# Reading a Nanobody Interface on Acyl Carrier Protein

The target is a Streptococcus acyl carrier protein, the small helical protein that carries growing fatty acid chains. The sequence shown may be one domain of it.

Target sequence: MNIETRLLKLLSKNGFQITLDNLDYPLDFDSLRYMELLILIEEEFGFDLHESDFVELYTFKDLFEFVITEYEKNR

The binder is a nanobody, a single antibody domain that touches its target mainly through three loops, CDR1, CDR2 and CDR3. Residues are numbered sequentially along each chain.

Starting nanobody: QVQLQESGGGSVQPGGSLTLSCAASGYTEDIKASGWFRQAPGKENEGVAAIRISNGITTYADSVKGRFTISRDNAKDTVYLRMNSLKPEDTAIYYCASVVLRPGSSSAELYWGQGTQVTVSS

Computed backbone of the complex, before any changes:
């Protein structure tokens, strides 16, 4: 299963209503919702995230690109 | 499952300080992050601060940076919000929340406390 499909399933299970057609939606979440999102991604894909990693992520598209890049680094 | 109980709310004058506590009980080993929210009369619920349990990293809303500090005592399963330089705008019901993610699960659960009132007025 490719990384995009894994990330979409993870988001869907956790109440994020995102598909590949609406990745322009903003990551406008409160502090704990952001932290929840980062924890879910770390546990699913096995990499460490820092607070600074999400400063540059404004949309779900940015998040998807970030996750794909990080996963390829850690192959 | 997980129960959260806030305490430490009250009334203070502007410039005052309060420390809120959130005691977690039940199945607390899978709490991965905890935080505080607040709801002022006539306003939407606002995230205030959060702490990641595994590494202690914290985040804050811009409106409270430099004045509020979130911390955790792992031995007591208790999260704190130290609030300094309080303003009338900080008047709200403050809620504790925790993110639980069980090993092997891809679904997080969010648990809430009952809330504690903070009033800042002269």

The site centers on a target helix that offers two kinds of surface: nonpolar side chains such as Leu32, Met35 and Ile39, and acids such as Glu36, Glu42 and Glu43. Glu51 lies in a helix nearby, and Lys13 and Asn14 sit at one edge. In the starting model, the binder's CDR1 and CDR2 cover Met35, Arg52 of CDR2 pairs with Glu42, and CDR3 reaches across to Lys13 and Asn14.

The structures are models, and every verdict on binding comes from computed interface scores, not from experiment. Each round makes one swap in the best design so far.

## The CDR2 rim

The first round puts tyrosine in place of Thr59, a CDR2 residue that packs against the target's Met35 and Glu51. With tyrosine present, the binder's hold on the target is predicted to stay about the same, so the starting design remains the best so far. Tyr59 leans on Ser31 and Tyr34 instead. One set of contacts replaces another, which may be why little changes.

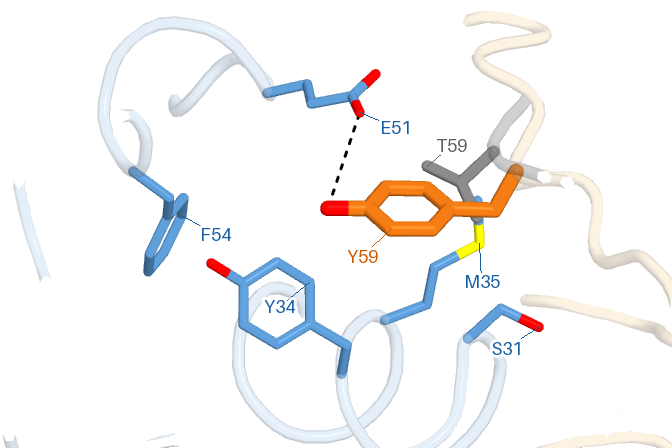
Tyrosine in place of Thr59, with the old side chain gray, the new one orange and the target's Ser31, Tyr34, Met35, Glu51 and Phe54 blue. Throughout, dashed lines are the polar contacts of just the one model drawn; a bond that most other predictions lack is treated as absent in the text.

The next round puts tyrosine in place of Ile57, also in CDR2, which only grazes Met35 and Glu51. Here's my read on this swap: probably a gain in affinity, and it becomes the best design so far. Tyr57 packs against Glu51, while the binder's Arg52 adds a salt bridge to that same acid and Thr59 forms a hydrogen bond to Ser31. A large side chain with a polar end probably suits this charged edge better than a purely nonpolar one.

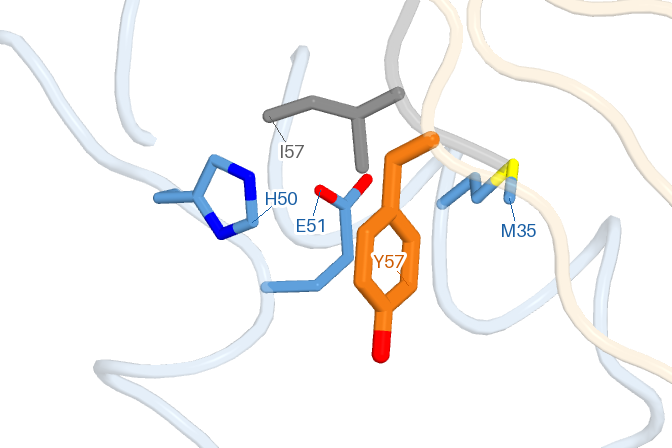
Tyrosine in place of Ile57, with the target's Met35, His50 and Glu51.

## Where CDR3 and CDR2 meet the helices

Now valine takes the place of Ser107 in CDR3, where serine makes only slight contact with Lys13 and Asn14. Engagement of the target by this variant is predicted to strengthen, and the swap is carried forward. Val107 packs on Lys13. A likely reason is that its larger nonpolar side chain covers the carbon chain of the lysine.

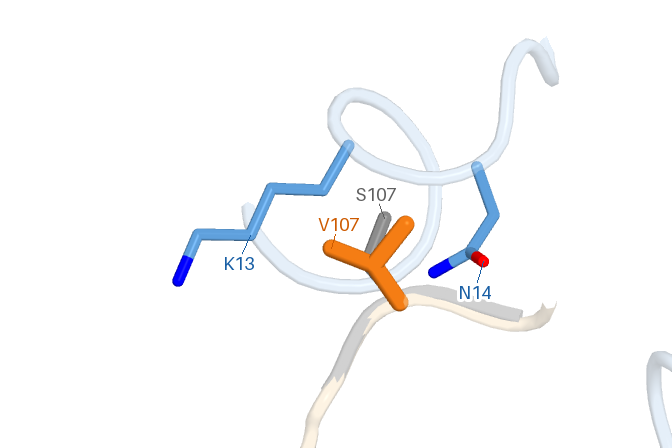
Valine in place of Ser107, with the target's Lys13 and Asn14.

Back in CDR2, valine replaces Thr59, which now hydrogen-bonds to the target's Ser31. The valine variant is a worse binder by prediction, so Thr59 stays. Val59 packs on Ser31 and Met35 but has no side-chain group for hydrogen bonding. The cost may come from placing nonpolar bulk beside a polar serine with no hydrogen bond in return.

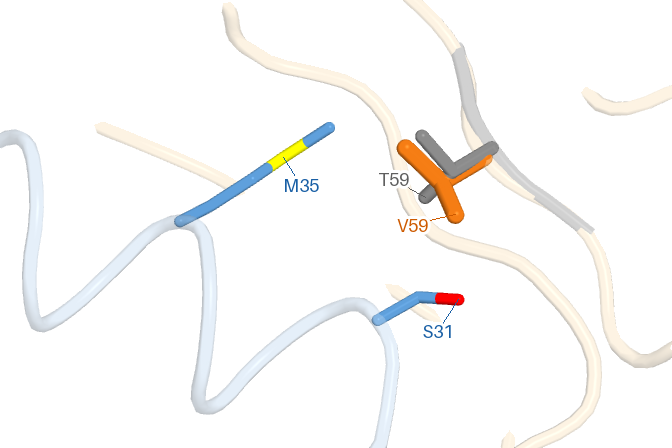
Valine in place of Thr59, with the target's Ser31 and Met35.

Tryptophan then replaces Leu110, near the end of CDR3, where leucine just reaches the target's Leu32. The interface after this swap is plausibly more stable, and the tryptophan is kept in the best design so far. Trp110 packs on Leu32, Arg33 and Glu36 and hydrogen-bonds to Glu36. Its broad aromatic surface, with one polar group, probably lets it serve both the nonpolar and the charged neighbors.

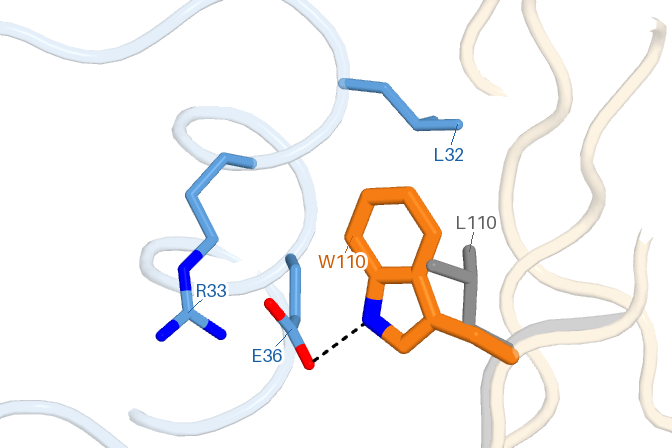
Tryptophan in place of Leu110, with the target's Leu32, Arg33 and Glu36.

Histidine in place of Ser106 tests another CDR3 position. The serine hydrogen-bonds to Lys13 through its side chain and to Asn14 through its backbone. For the histidine variant, binding probably persists unchanged, and the best design so far keeps its serine. The backbone bond to Asn14 survives, while the side chain now bonds to Glu44 rather than Lys13. One polar contact seems to stand in for the other.

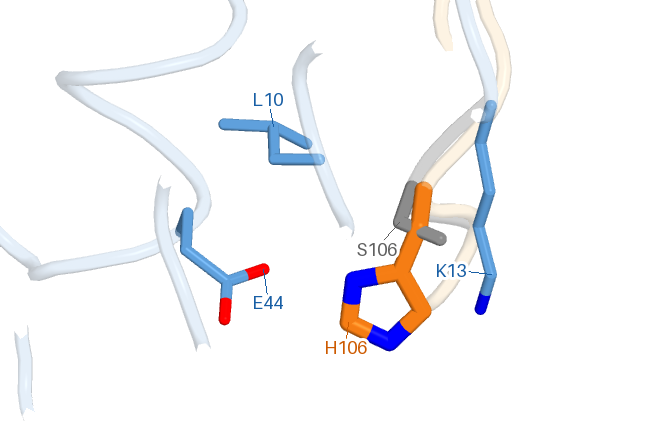
Histidine in place of Ser106, with the target's Leu10, Lys13 and Glu44.

The following round places leucine at Ala50, a small CDR2 residue packed against Ser31, Leu32 and Met35. With leucine there, the binder's hold on the target is predicted to loosen greatly, and alanine stays. Leu50 keeps Ser31 and Met35 but loses Leu32. Nearby, Phe37 comes off Asp30, and Arg52 and Asn55 both lose their polar contacts with Glu51, while Arg52 gains Leu38 and the binder's Trp112 gains Leu32. The added bulk probably pushes the neighboring contacts out of place.

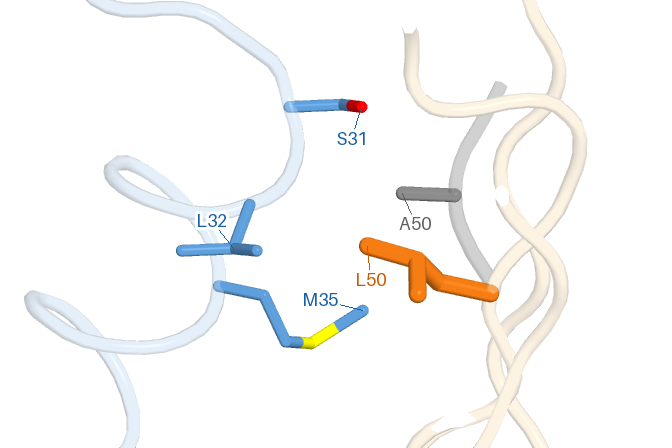
Leucine in place of Ala50, with the target's Ser31, Leu32 and Met35.

## The polar edge of CDR3

Serine now replaces Ala108, which packs on Glu36 and hydrogen-bonds to Asn14 through its backbone. My read on this one is probably no real difference in affinity, so the best design so far stands. Ser108 keeps both contacts and adds side-chain hydrogen bonds to Asn14 and Glu36, and Arg52 gains packing on Ile39. The new bonds may only repay the cost of taking a polar group out of water.

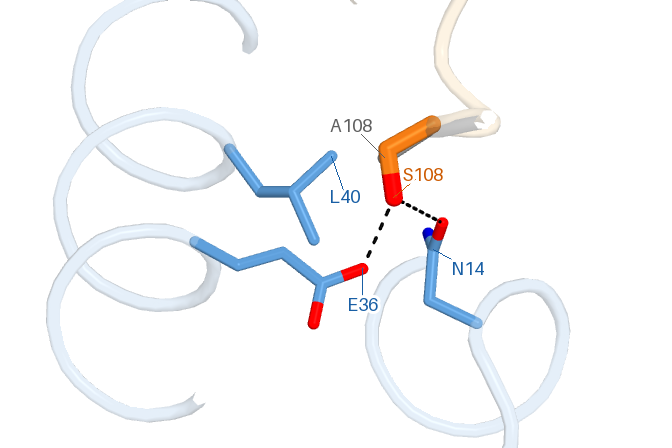
Serine in place of Ala108, with the target's Asn14, Glu36 and Leu40.

Ser106 returns with glutamine in its place, the serine still bonded to Lys13 and, by its backbone, to Asn14. Engagement of the target by the glutamine variant is predicted to persist unchanged, and serine stays. Gln106 keeps both bonds and adds one to Glu44. A longer, more flexible side chain has to be held still to make that bond, which may cancel the benefit.

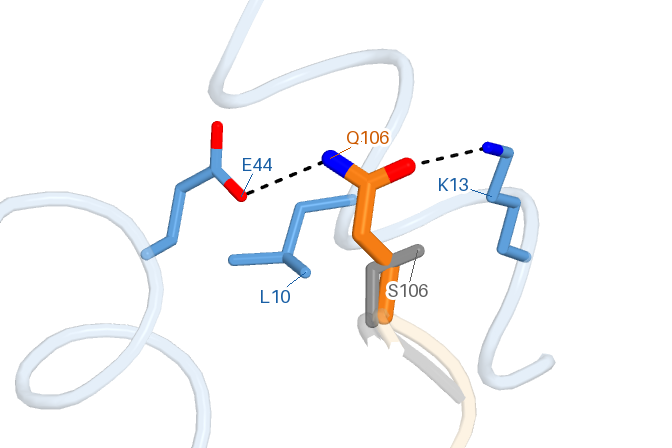
Glutamine in place of Ser106, with the target's Leu10, Lys13 and Glu44.

## The core: CDR2 and CDR1 against the helix

Threonine in place of Ile51 probes a CDR2 residue that has only a marginal contact with Met35. The predicted result is no change in binding, and the best design so far is unaltered. Thr51 touches Met35 just as lightly, though Arg52 gains packing on Ile39. A side chain with so little contact probably has little to lose.

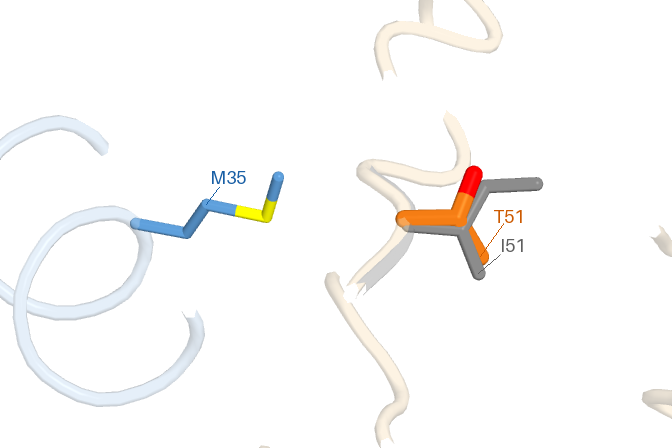
Threonine in place of Ile51, with the target's Met35.

Arginine in place of Gly35 brings a long, charged side chain to a CDR1 position that merely brushes the target's Leu32. The interface after this swap is plausibly far less stable, and glycine stays. Arg35 packs on Leu32, Thr59 gains Ser31 and Leu101 gains Ile39, yet Phe37 loses both Asp30 and Leu32, and Ala50 loses Ser31. There seems to be little room for a large side chain here.

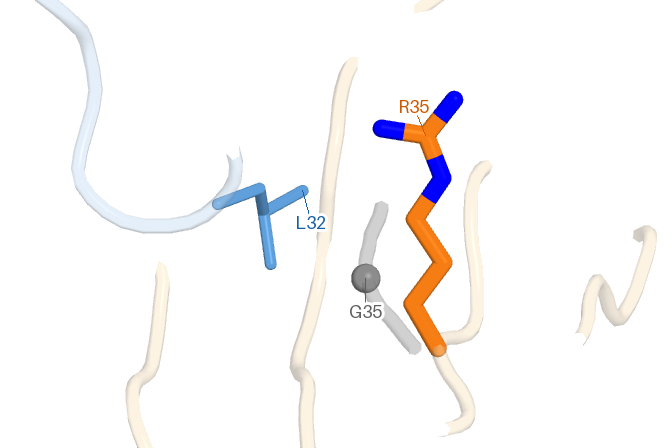
Arginine in place of Gly35, with the target's Leu32.

Phenylalanine in place of Arg52 alters the most connected residue in CDR2: the arginine has salt bridges to Glu42 and Glu51, a side-chain hydrogen bond to the backbone of Leu49, and packing on Met35. For the phenylalanine variant, binding probably deteriorates sharply, so arginine stays. Phe52 packs on Met35 and Ile39, and Leu101 also gains Ile39. Nonpolar packing probably can't replace a positive charge set between two acids.

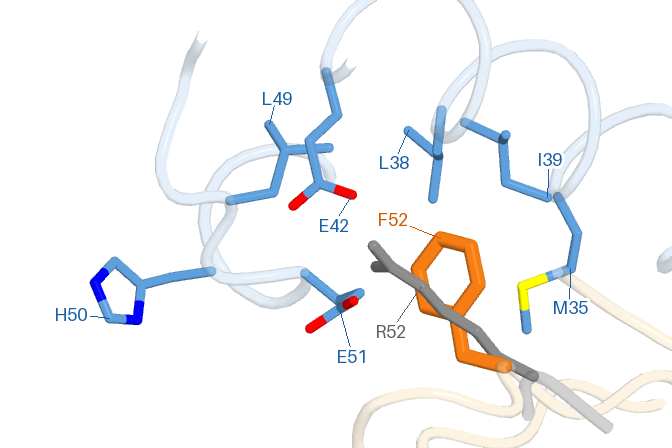
Phenylalanine in place of Arg52, with the target's Met35, Leu38, Ile39, Glu42, Leu49, His50 and Glu51.

Valine takes its turn in place of Ile51, again starting from that faint contact with Met35. With valine present, the binder's hold on the target is predicted to remain as it was, and isoleucine stays. The contact is as faint as before, which fits a small trim to a side chain that does little at the interface.

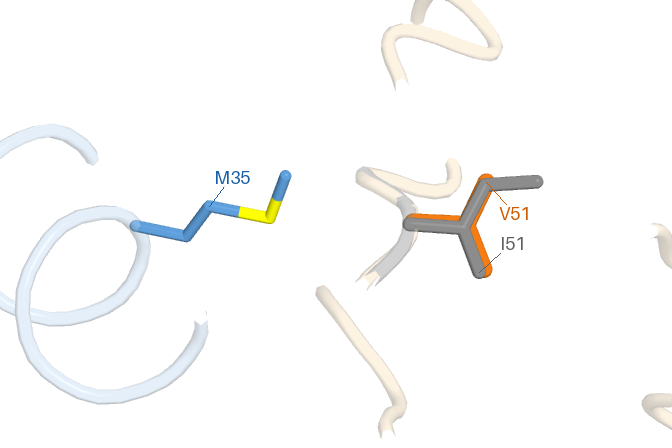
Valine in place of Ile51, with the target's Met35.

Leucine in place of Ala33 enlarges a CDR1 side chain that packs on Met35. Here my read is probably a loss in affinity, and alanine stays. Leu33 itself reaches more of the target, packing on Leu32, Met35, Glu36 and Ile39. Leu101 gains Ile39, and Gly104 gains a backbone hydrogen bond to Glu43. But Ala50 loses Met35, Val99 loses Glu36 and Trp110 loses Arg33. The larger side chain seems to win its contacts at its neighbors' expense.

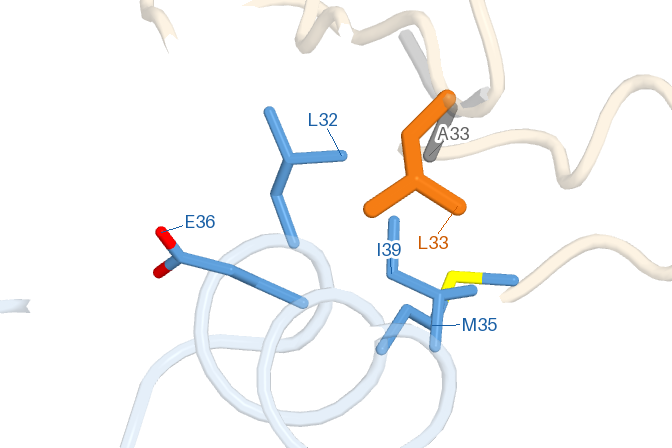
Leucine in place of Ala33, with the target's Leu32, Met35, Glu36 and Ile39.

Serine in place of Gly35 is a much smaller change at the CDR1 position beside Leu32. Engagement of the target by the serine variant is predicted to weaken, and glycine stays. Ser35 packs on Leu32, while Ala50 loses its own contact with that leucine. Even a small side chain appears to crowd this spot.

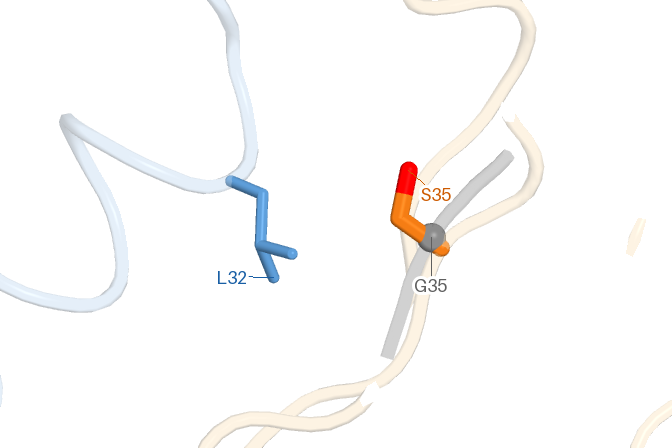
Serine in place of Gly35, with the target's Leu32.

Tyrosine in place of Ala50 puts an aromatic ring where alanine packs on Ser31, Leu32 and Met35. The tyrosine variant is a far worse binder by prediction, and alanine stays. Tyr50 keeps Ser31 and Met35 but not Leu32. Lys32 gains a salt bridge with Glu43 and Arg52 gains Leu38, while Phe37 loses Asp30, Thr59 loses its hydrogen bond to Ser31, and Val99 loses Leu32. Bulk is again the likely problem.

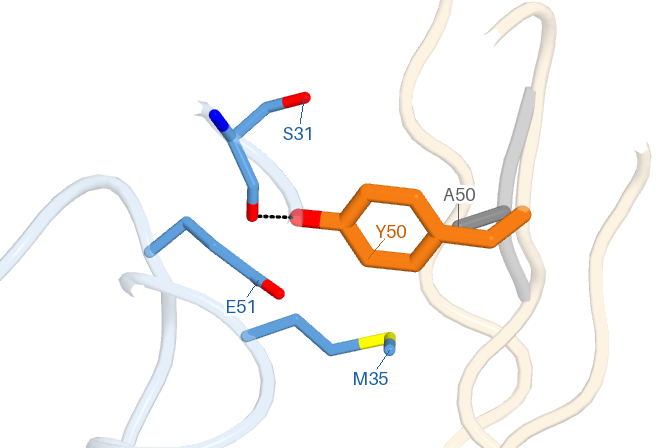
Tyrosine in place of Ala50, with the old binder laid onto the new pose and the target's Ser31, Met35 and Glu51.

Glycine in place of Thr59 removes a side chain that hydrogen-bonds to Ser31 and packs on Met35. The interface after this swap is plausibly more stable, and glycine enters the best design so far. Gly59 only skims Ser31 and Met35. The contacts don't explain the gain, since the position itself loses them.

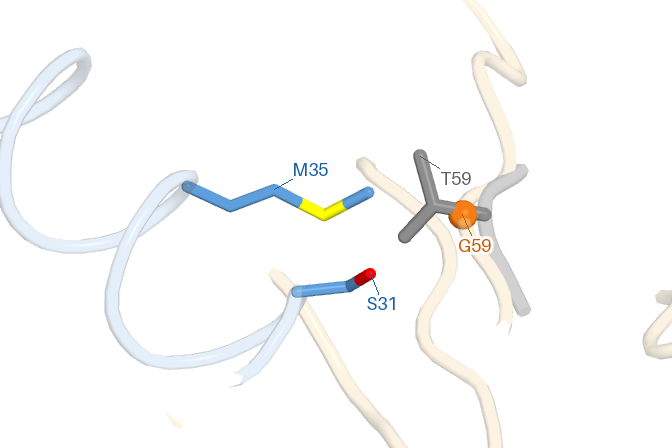
Glycine in place of Thr59, with the target's Ser31 and Met35.

## The whole interface

The overall best design carries four swaps: Tyr57, Gly59, Val107 and Trp110. It is predicted to bind far better than the starting nanobody.

Final nanobody: QVQLQESGGGSVQPGGSLTLSCAASGYTEDIKASGWFRQAPGKENEGVAAIRISNGYTGYADSVKGRFTISRDNAKDTVYLRMNSLKPEDTAIYYCASVVLRPGSSVAEWYWGQGTQVTVSS

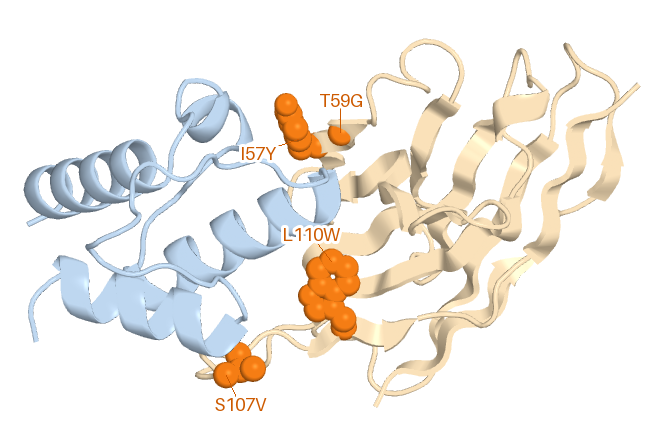
The whole final complex, with the target pale blue, the binder pale orange and the side chains that differ from the start shown as orange spheres.

## What this target wants from a binder

The predictions favor a positive charge at position 52, where arginine meets Glu42 and Glu51; phenylalanine there is costly. Around it, they favor small residues packed close to the helix: alanine at 33 and 50, glycine at 35. Every larger side chain tried at these three positions is predicted to weaken binding, even when it makes new contacts of its own.

At the rim, larger side chains help where the original ones barely reach the target: tyrosine at 57 beside Glu51, valine at 107 over Lys13, and tryptophan at 110 across Leu32, Arg33 and Glu36. Position 59 is less easily explained. Glycine is favored over threonine and valine is disfavored, while tyrosine made little difference when tried in the starting design.

Some positions are tolerant. Isoleucine, valine and threonine look equivalent at 51, as do serine, histidine and glutamine at 106, and alanine and serine at 108. An extra hydrogen bond at the edge therefore isn't a reliable gain. Lys32, Phe37, Val99 and Leu101 also touch the target, but no swap tests them, so their importance remains open.

The main things to avoid are bulk in the tight center and the loss of arginine's charge. A new contact is worth judging together with those its neighbors give up.